Antibody substitutions against a bacterial putative Se/S carrier protein-like domain-containing protein

Target sequence: MKDNYRVVIFYSTSAAIRTESLAKKQGLAIKLIPVPRHLSSDCGICLQFNNEDKPKIEKILQDGKVEYENIYKI

Starting antibody Fv, numbered sequentially along each chain: VH: EVQLVESGGGLVQPGRSLRLSCTASGFTISDYIISWVRQAPGKGLEWVAEIFQIDGELHTEYAESVKGRFTISRDDSKSIVYLQMNSLRTEDTALYYCTRNWIDYDDDDPLYYDYMDVWGKGTTVTVSS VL: DIQMTQSPSSVSASVGDRVTITCRASQSVSNELNWYQQKPGKAPKLLIYAASNLQSGVPSRFSGSGSGTDFTLTISSLQPEDFASYFCQQTHRQSKTFGGGTKVEME

Here is the predicted structure of the unmutated complex.
């Protein structure tokens, strides 16, 4: 089975680091990685997470009032 | 005592290279974001680059004005952050500061902060014919 | 990219004066705005982070307010050591743009 991941693209390193901390506190399997070459962003890092956790990640972003650029499947 | 000390500045001709060093003491550099900020003579401040570590992997970010020309790196064993400046231009003439960034979270109100709580004294780079 | 406009660019003031400096962002930066003081020949020093939080060791005569696009640094009663330049900085976007600065000088 191919892994199903998504990434959150942020506007700043601070947003990425904060979201990573919040997701870790909830025990989610996440990782900050370089933005994939086929994507562009103002910030060179993004948060990778399991596709099945998308609702939880979206809630974290909403509750934390984290402005983000987009979420992509990779 | 927490301290950042810059060195390696000097006078260079346009198109040449220079490497700045920032020596840190009193803290572990891998726990923070370390940045370079520059100030042209009589002008304001410009963020240049930053380096930090997440899960053992290094990440770097650059201002658009220096992308492709400058490279930030570090040596954790020596507690030194470097700024390699290639293809220097007269516009790069400035006092270069090394800074430490702290990111603070408030769980009760989802605020987060990115501020430069420690600054070095700076090292001067002059790019002139 | 976010433009940060500080005003005034300079102000002449006397000890004891109330000094107000403004910083305007070209788009919302939420509360992600810092204020720094820089004395001649010295490195900048953090005064205020996240719009209104006073850094440890900064005198209570300094205060910050605002959110979104409009921010204010106030010195309630200017002291001799407060003659310096003041810079705002946004950290909401990766450019981490500083304002152009405000020089506070003796009248």
């Amino acid at each position: 089975m191919k892994d199903n991941y998504r990434v959150v693209i942020f506007y700043s390193t601070s947003a990425a680091i904060r979201t990573e901390s919040l997701a870790k506190k909830q025990g989610l399997a996440i990782k900050l990685i370089p933005v994939p070459r086929h994507l562009s962003s103002d910030c060179g890092i993004c948060l990778q997470f399991n596709n099945e956790d998308k609702p939880k990640i979206e809630k974290i972003l909403q509750d934390g009032k984290v402005e983000y650029e987009n979420i992509y499947k990779i | 005592e927490v301290q950042l000390v810059e060195s390696g500045g000097g006078l260079v001709q346009p198109g040449r290279s220079l490497r700045l060093s920032c020596t840190a003491s009193g803290f572990t550099i891998s726990d923070y974001i370390i940045s370079w900020v520059r100030q042209a003579p009589g002008k304001g401040l410009e963020w240049v680059a930053e380096i930090f570590q997440i899960d053992g992997e290094l990440h770097t970010e650059y201002a658009e004005s220096v992308k492709g020309r400058f490279t930030i790196s570090r040596d954790d064993s020596k507690s030194i952050v470097y700024l390699q400046m290639n293809s220097l231009r007269t516009e790069d003439t400035a006092l270069y500061y090394c800074t430490r960034n702290w990111i603070d979270y408030d769980d009760d109100d989802p605020l987060y902060y990115d501020y430069m709580d420690v600054w070095g004294k700076g090292t001067t780079v002059t790019v002139s014919s | 990219d976010i433009q940060m406009t500080q005003s005034p660019s300079s102000v002449s003031a006397s000890v004891g004066d109330r000094v107000t400096i403004t910083c305007r962002a070209s788009q919302s930066v939420s509360n992600e705005l810092n204020w720094y003081q820089q004395k001649p020949g010295k490195a900048p020093k953090l005064l205020i982070y996240a719009a209104s939080n006073l850094q440890s060791g900064v005198p209570s005569r300094f205060s910050g307010s605002g959110s979104g696009t409009d921010f204010t640094l106030t010195i309630s009663s200017l002291q001799p050591e407060d003659f310096a330049s003041y810079f705002c900085q946004q950290t909401h976007r990766q450019s981490k743009t500083f304002g152009g600065g405000t020089k506070v000088e003796m009248e």

All structures and binding outcomes here are computed predictions, not laboratory measurements.

1. What does light-chain R93A do in CDR-L3, where the arginine rests on target Y11 and forms a salt bridge with target E67? Prediction: The calculation strongly disfavors it, and the starting design remains the incumbent. The candidate cannot be placed reliably on the target, so its contacts are unknown. Alanine may be too small to cover Y11.

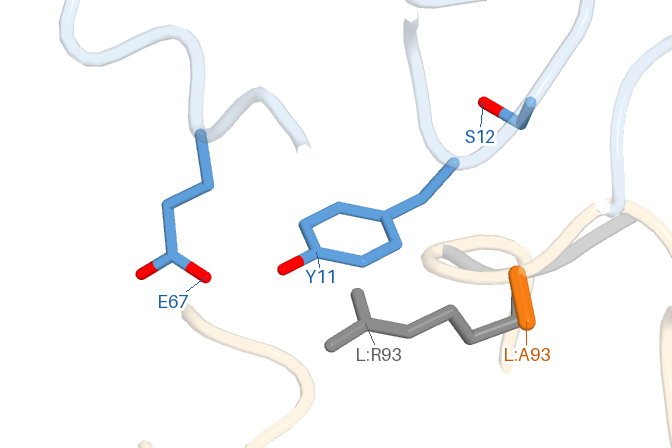
Light-chain R93A beside target Y11, S12 and E67, with the old side chain gray, the new one orange and target residues blue. Throughout, dashed lines are the polar contacts of just the one model drawn; a bond that most other predictions lack is treated as absent in the text.

2. What if light-chain R93F replaces that same arginine with an aromatic residue? Prediction: This candidate is favored and becomes the incumbent. Phenylalanine lies against target Y11 without the salt bridge, and the backbone of heavy-chain L111 gains a hydrogen bond to target R18. Packing against Y11 seems to matter more here than charge pairing.

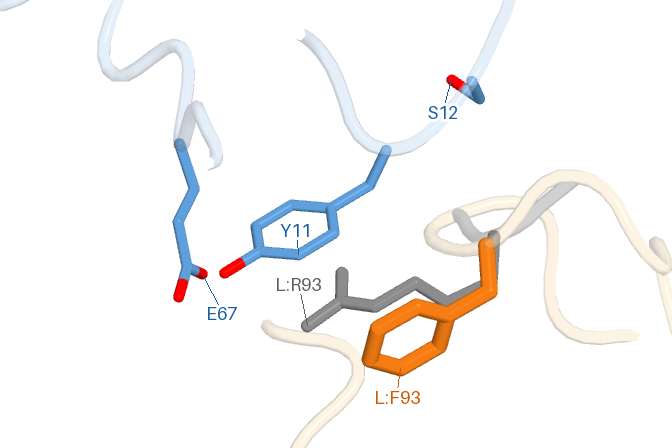
Light-chain R93F beside target Y11, S12 and E67.

3. How does heavy-chain Y105F fare in CDR-H3, where the tyrosine touches target R18 and L22? Prediction: The calculation is about indifferent, so the incumbent stays. Phenylalanine keeps the R18 contact but not the one with L22, suggesting that neither the hydroxyl nor that contact adds much.

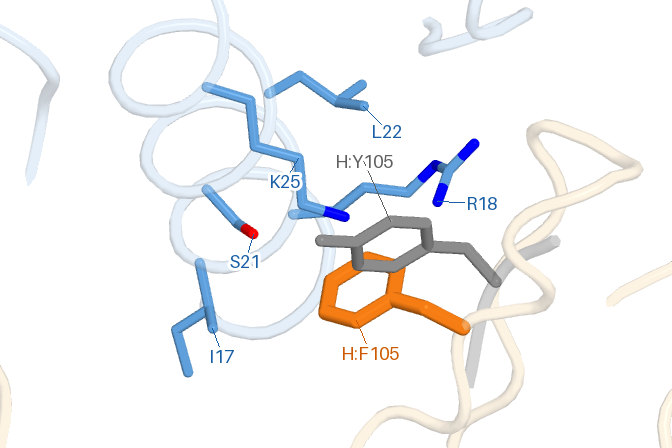
Heavy-chain Y105F with target R18, S21 and L22.

4. Light-chain H92 lies against target E67 and hydrogen-bonds to it. What follows from H92N? Prediction: It is strongly disfavored. Asparagine keeps the hydrogen bond but loses the packing, so the ring may be what counts. Elsewhere, heavy-chain E61 meets target C43, heavy-chain P110 leaves target G64, and heavy-chain L111 loses its bond to target R18.

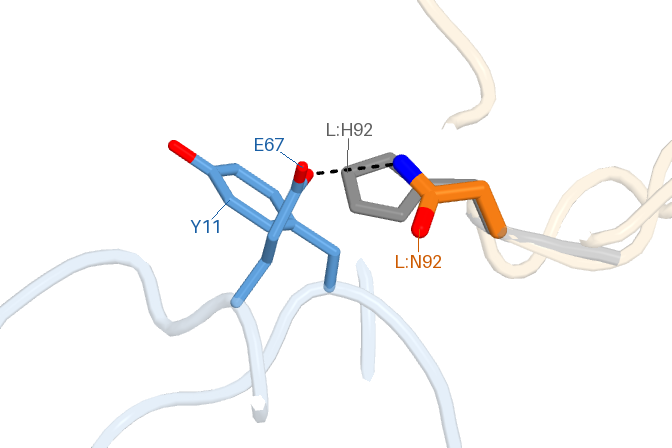
Light-chain H92N with target Y11 and E67.

5. In CDR-H1, heavy-chain I33 makes a hydrophobic contact with target I17. What does I33Y bring? Prediction: The candidate is heavily disfavored. No dependable binding pose emerges, so contacts cannot explain the result. One possibility is that tyrosine is too bulky for the space beside I17.

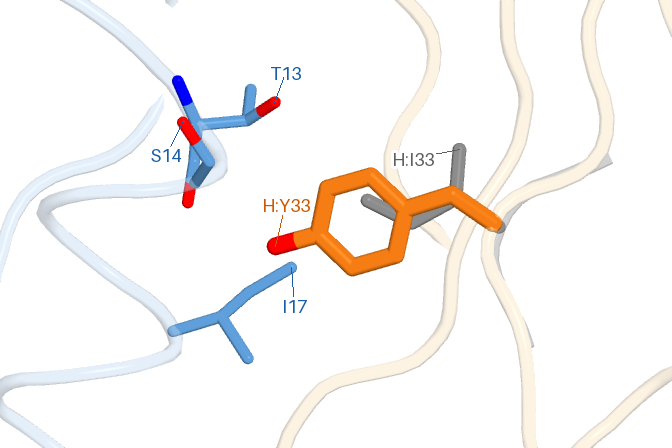
Heavy-chain I33Y laid onto the incumbent's pose, with target T13, S14 and I17.

6. What happens when heavy-chain D114N neutralizes a CDR-H3 aspartate that touches and hydrogen-bonds to target S14? Prediction: The calculation disfavors it. Asparagine preserves both interactions, but heavy-chain D107 loses its salt bridge to target K25, and heavy-chain L111 its bond to target R18. The charge may help position the loop, though the contacts do not settle the cause.

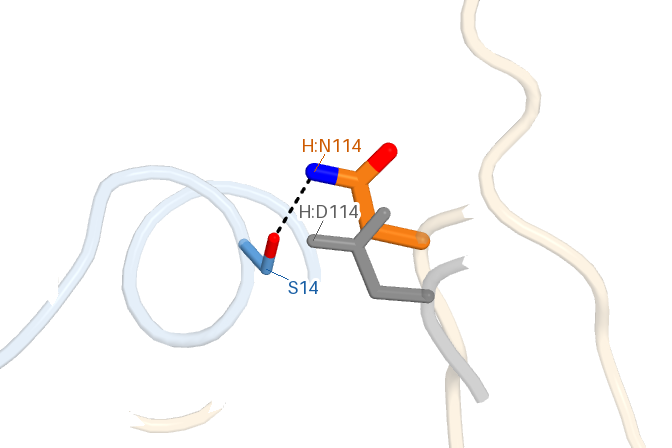
Heavy-chain D114N next to target S14.

7. Light-chain F93 rests on target Y11. How does the small, polar replacement F93T compare? Prediction: Threonine is disfavored, and phenylalanine stays. The new side chain only grazes target Y11 and S12, while heavy-chain P110 loses its backbone hydrogen bond to target R18. Poorer coverage of Y11 is a likely cause.

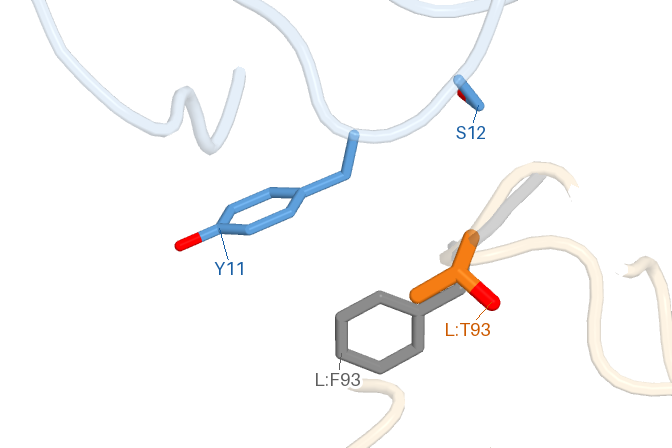
Light-chain F93T near target Y11 and S12.

8. In CDR-H2, heavy-chain I54 contacts target I17 and L32. What is the effect of I54N? Prediction: The result is essentially unchanged, and the incumbent is kept. Asparagine retains L32 and trades I17 for a hydrogen bond to target E20. The backbone of heavy-chain D109 gains a bond to target R18, while heavy-chain E61 and light-chain Q94 stop packing against target T13. These gains and losses may cancel.

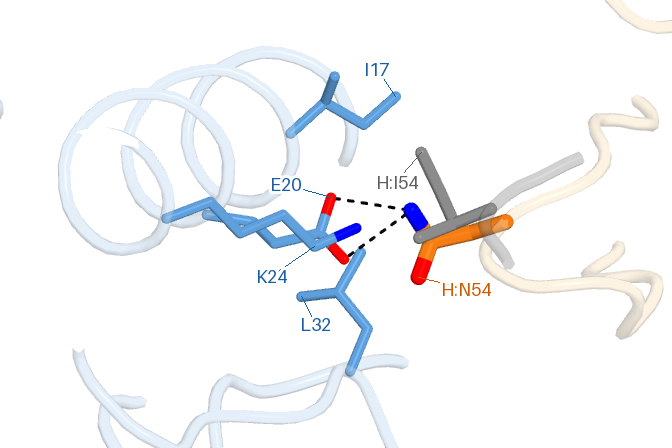
Heavy-chain I54N among target I17, E20, K24 and L32.

9. Light-chain Q94 pairs backbone to backbone with target Y11, touches target S12 and T13, and hydrogen-bonds to the backbone and side chain of T13. What does shortening it with Q94N do? Prediction: It is disfavored by a wide margin. Its hydrogen bonds survive, but its packing shifts from T13 to target C43. Heavy-chain E61 also leaves T13, and heavy-chain L111 loses its bond to target R18. Glutamine's extra methylene probably allows a closer fit around T13.

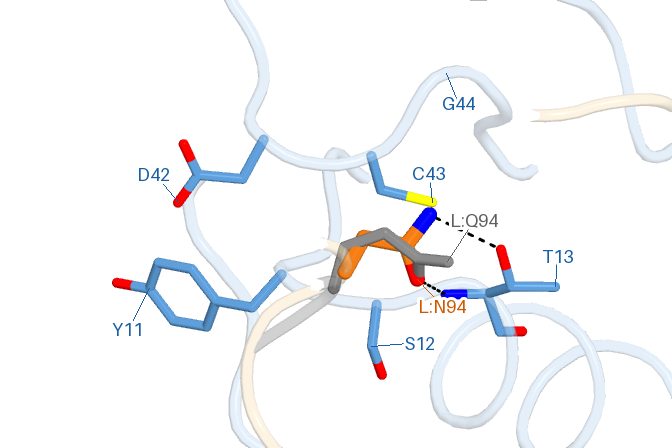
Light-chain Q94N with target Y11, S12, T13 and C43.

10. What if light-chain H92F puts a nonpolar ring where histidine touches and hydrogen-bonds to target E67? Prediction: The two come out about level, so histidine stays. Phenylalanine lies against target Y11 and E67 without the hydrogen bond, and heavy-chain P110 and L111 lose their backbone bonds to target R18. Taken with H92N, this suggests that ring packing outweighs hydrogen bonding here.

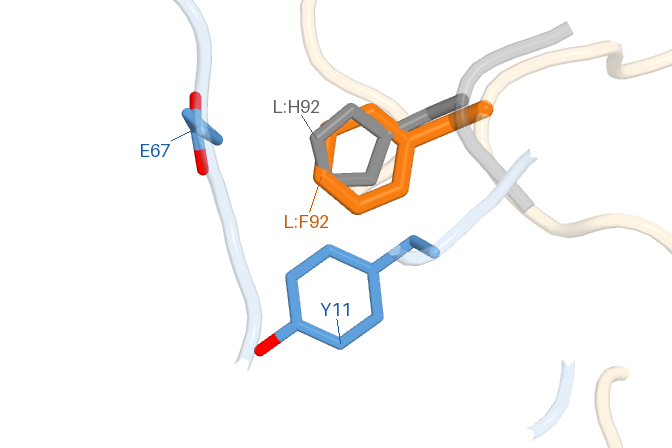
Light-chain H92F with target Y11 and E67.

11. Heavy-chain L111 touches target K65 and bonds through its backbone to target R18. How does a negative charge, L111D, fare? Prediction: It is neither favored nor disfavored, and is not kept. Aspartate forms no salt bridge and merely brushes R18. Heavy-chain D109 gains a backbone bond to R18, which may compensate.

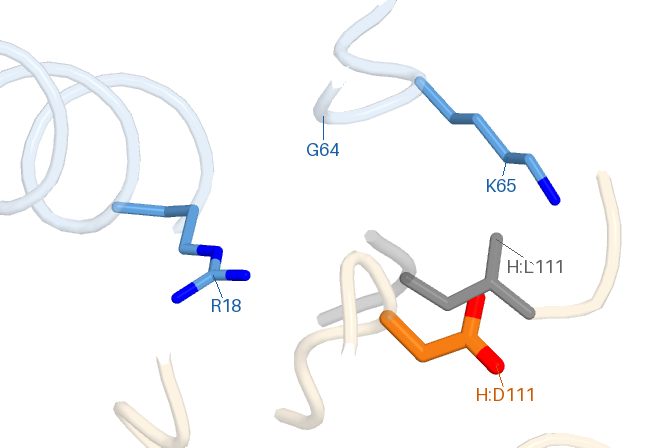
Heavy-chain L111D near target R18, G64 and K65.

12. What about heavy-chain L111F, which enlarges the same leucine beside target R18 and K65? Prediction: The calculation shows little preference, leaving the incumbent in place. Phenylalanine keeps the K65 contact without the backbone bond to R18. This position appears tolerant, and that bond dispensable.

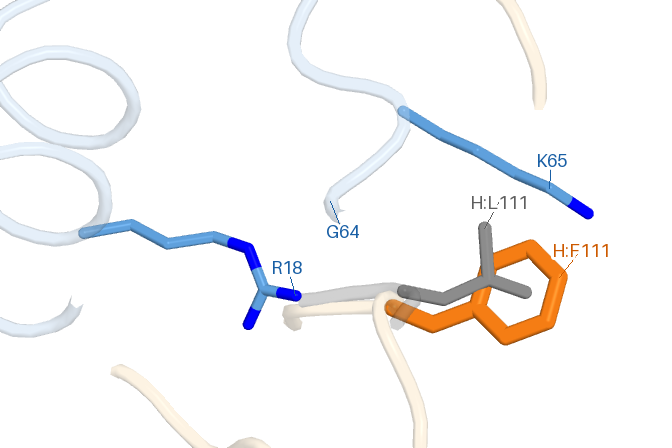
Heavy-chain L111F near target R18, G64 and K65.

13. Heavy-chain D107 forms a salt bridge with target K25. What comes of D107W? Prediction: It is roughly a tie, and aspartate stays. Tryptophan hydrogen-bonds to K25 through its backbone, while heavy-chain P110 leaves target G64 and heavy-chain L111 loses its bond to target R18. The salt bridge seems replaceable.

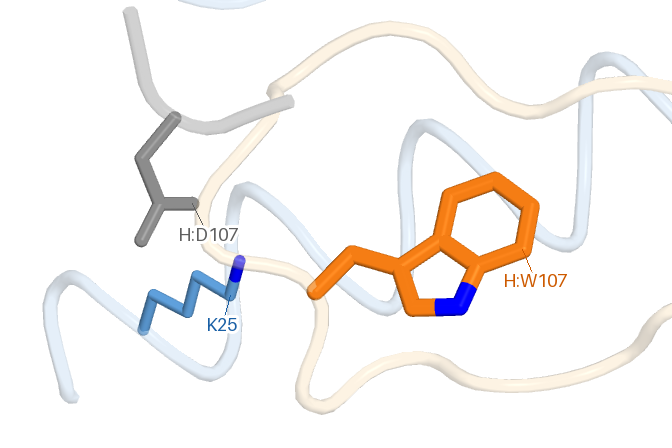
Heavy-chain D107W beside target K25, with the incumbent laid onto the candidate's pose.

14. Heavy-chain P110 sits against target D63 and G64, its backbone hydrogen-bonded to target R18. How does P110K compare? Prediction: Lysine is disfavored by the calculation. It makes no consistent contact with the target, and neighboring heavy-chain L111 also loses its bond to R18. Proline's rigidity may hold this part of CDR-H3 against the target.

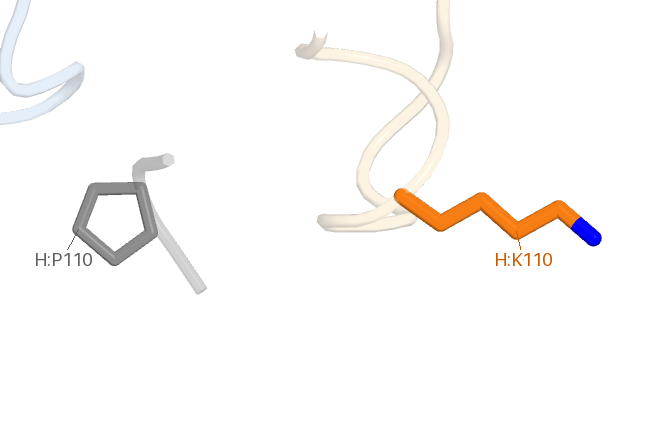
Heavy-chain P110K, with the incumbent laid onto the candidate's pose and no target residue near enough to draw.

15. What happens when heavy-chain I54V trims the isoleucine that touches target I17 and L32? Prediction: The calculation favors it, and it joins light-chain R93F in the new incumbent. Valine keeps L32 and touches target E20 in place of I17. A compact nonpolar side chain may fit better than either isoleucine or polar asparagine, though the contacts alone do not explain the gain.

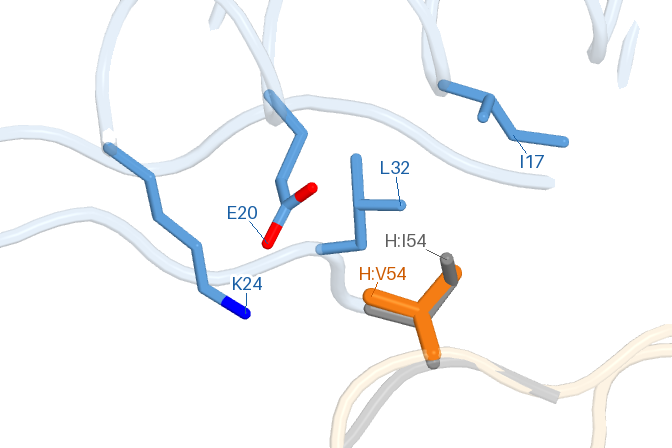
Heavy-chain I54V among target I17, E20, K24 and L32.

16. Light-chain F93 still lies against target Y11. What does F93L, hydrophobic but not aromatic, do there? Prediction: The candidate is disfavored, and the incumbent stands. Leucine also touches Y11, so contact alone does not separate them. With alanine, threonine and arginine also trailing phenylalanine, a broad aromatic face seems the best partner for this tyrosine.

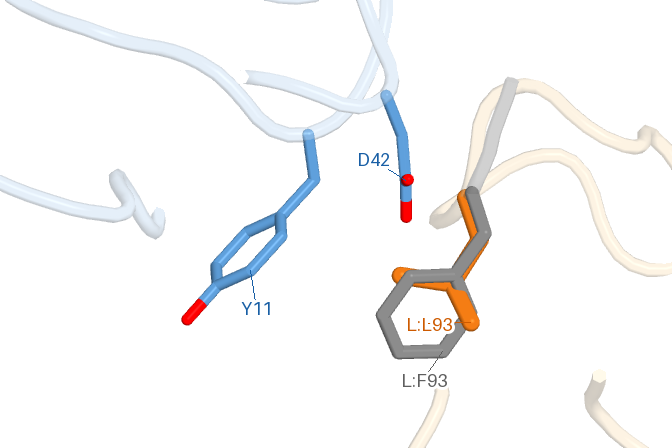
Light-chain F93L with target Y11 and D42.

The best design overall carries heavy-chain I54V/light-chain R93F. The calculation strongly favors it over the start, and its predicted interface is moderately confident.

Final sequence: VH: EVQLVESGGGLVQPGRSLRLSCTASGFTISDYIISWVRQAPGKGLEWVAEIFQVDGELHTEYAESVKGRFTISRDDSKSIVYLQMNSLRTEDTALYYCTRNWIDYDDDDPLYYDYMDVWGKGTTVTVSS VL: DIQMTQSPSSVSASVGDRVTITCRASQSVSNELNWYQQKPGKAPKLLIYAASNLQSGVPSRFSGSGSGTDFTLTISSLQPEDFASYFCQQTHFQSKTFGGGTKVEME

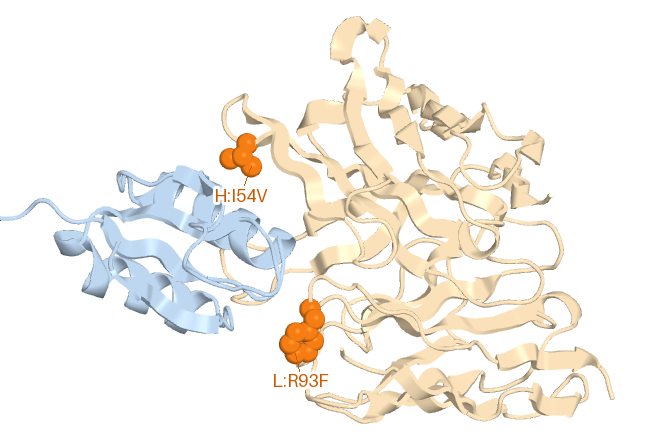
The whole final complex, with the target pale blue, the binder pale orange and side chains that differ from the start as orange spheres.

Against this target, the predictions favor a close fit between CDR-L3 and target Y11, S12, T13 and E67. In the light chain, that means a ring at 92, phenylalanine at 93 and glutamine at 94. Avoid small side chains at 93 and asparagine at 92 or 94, where keeping the hydrogen bonds is not enough to keep predicted binding.

In the heavy chain, they favor isoleucine over tyrosine at 33 against target I17, valine at 54 against target E20 and L32, proline over lysine at 110 near target R18 and G64, and aspartate over asparagine at 114 against target S14. Heavy-chain 105, 107 and 111 tolerate the substitutions tried. Heavy-chain F52 and Y112 add aromatic packing, and heavy-chain D55 and E57 pair with target K24 and K31, but their importance is untested. Among the positions varied, the predictions favor side chains of fitting size and shape more consistently than any particular salt bridge.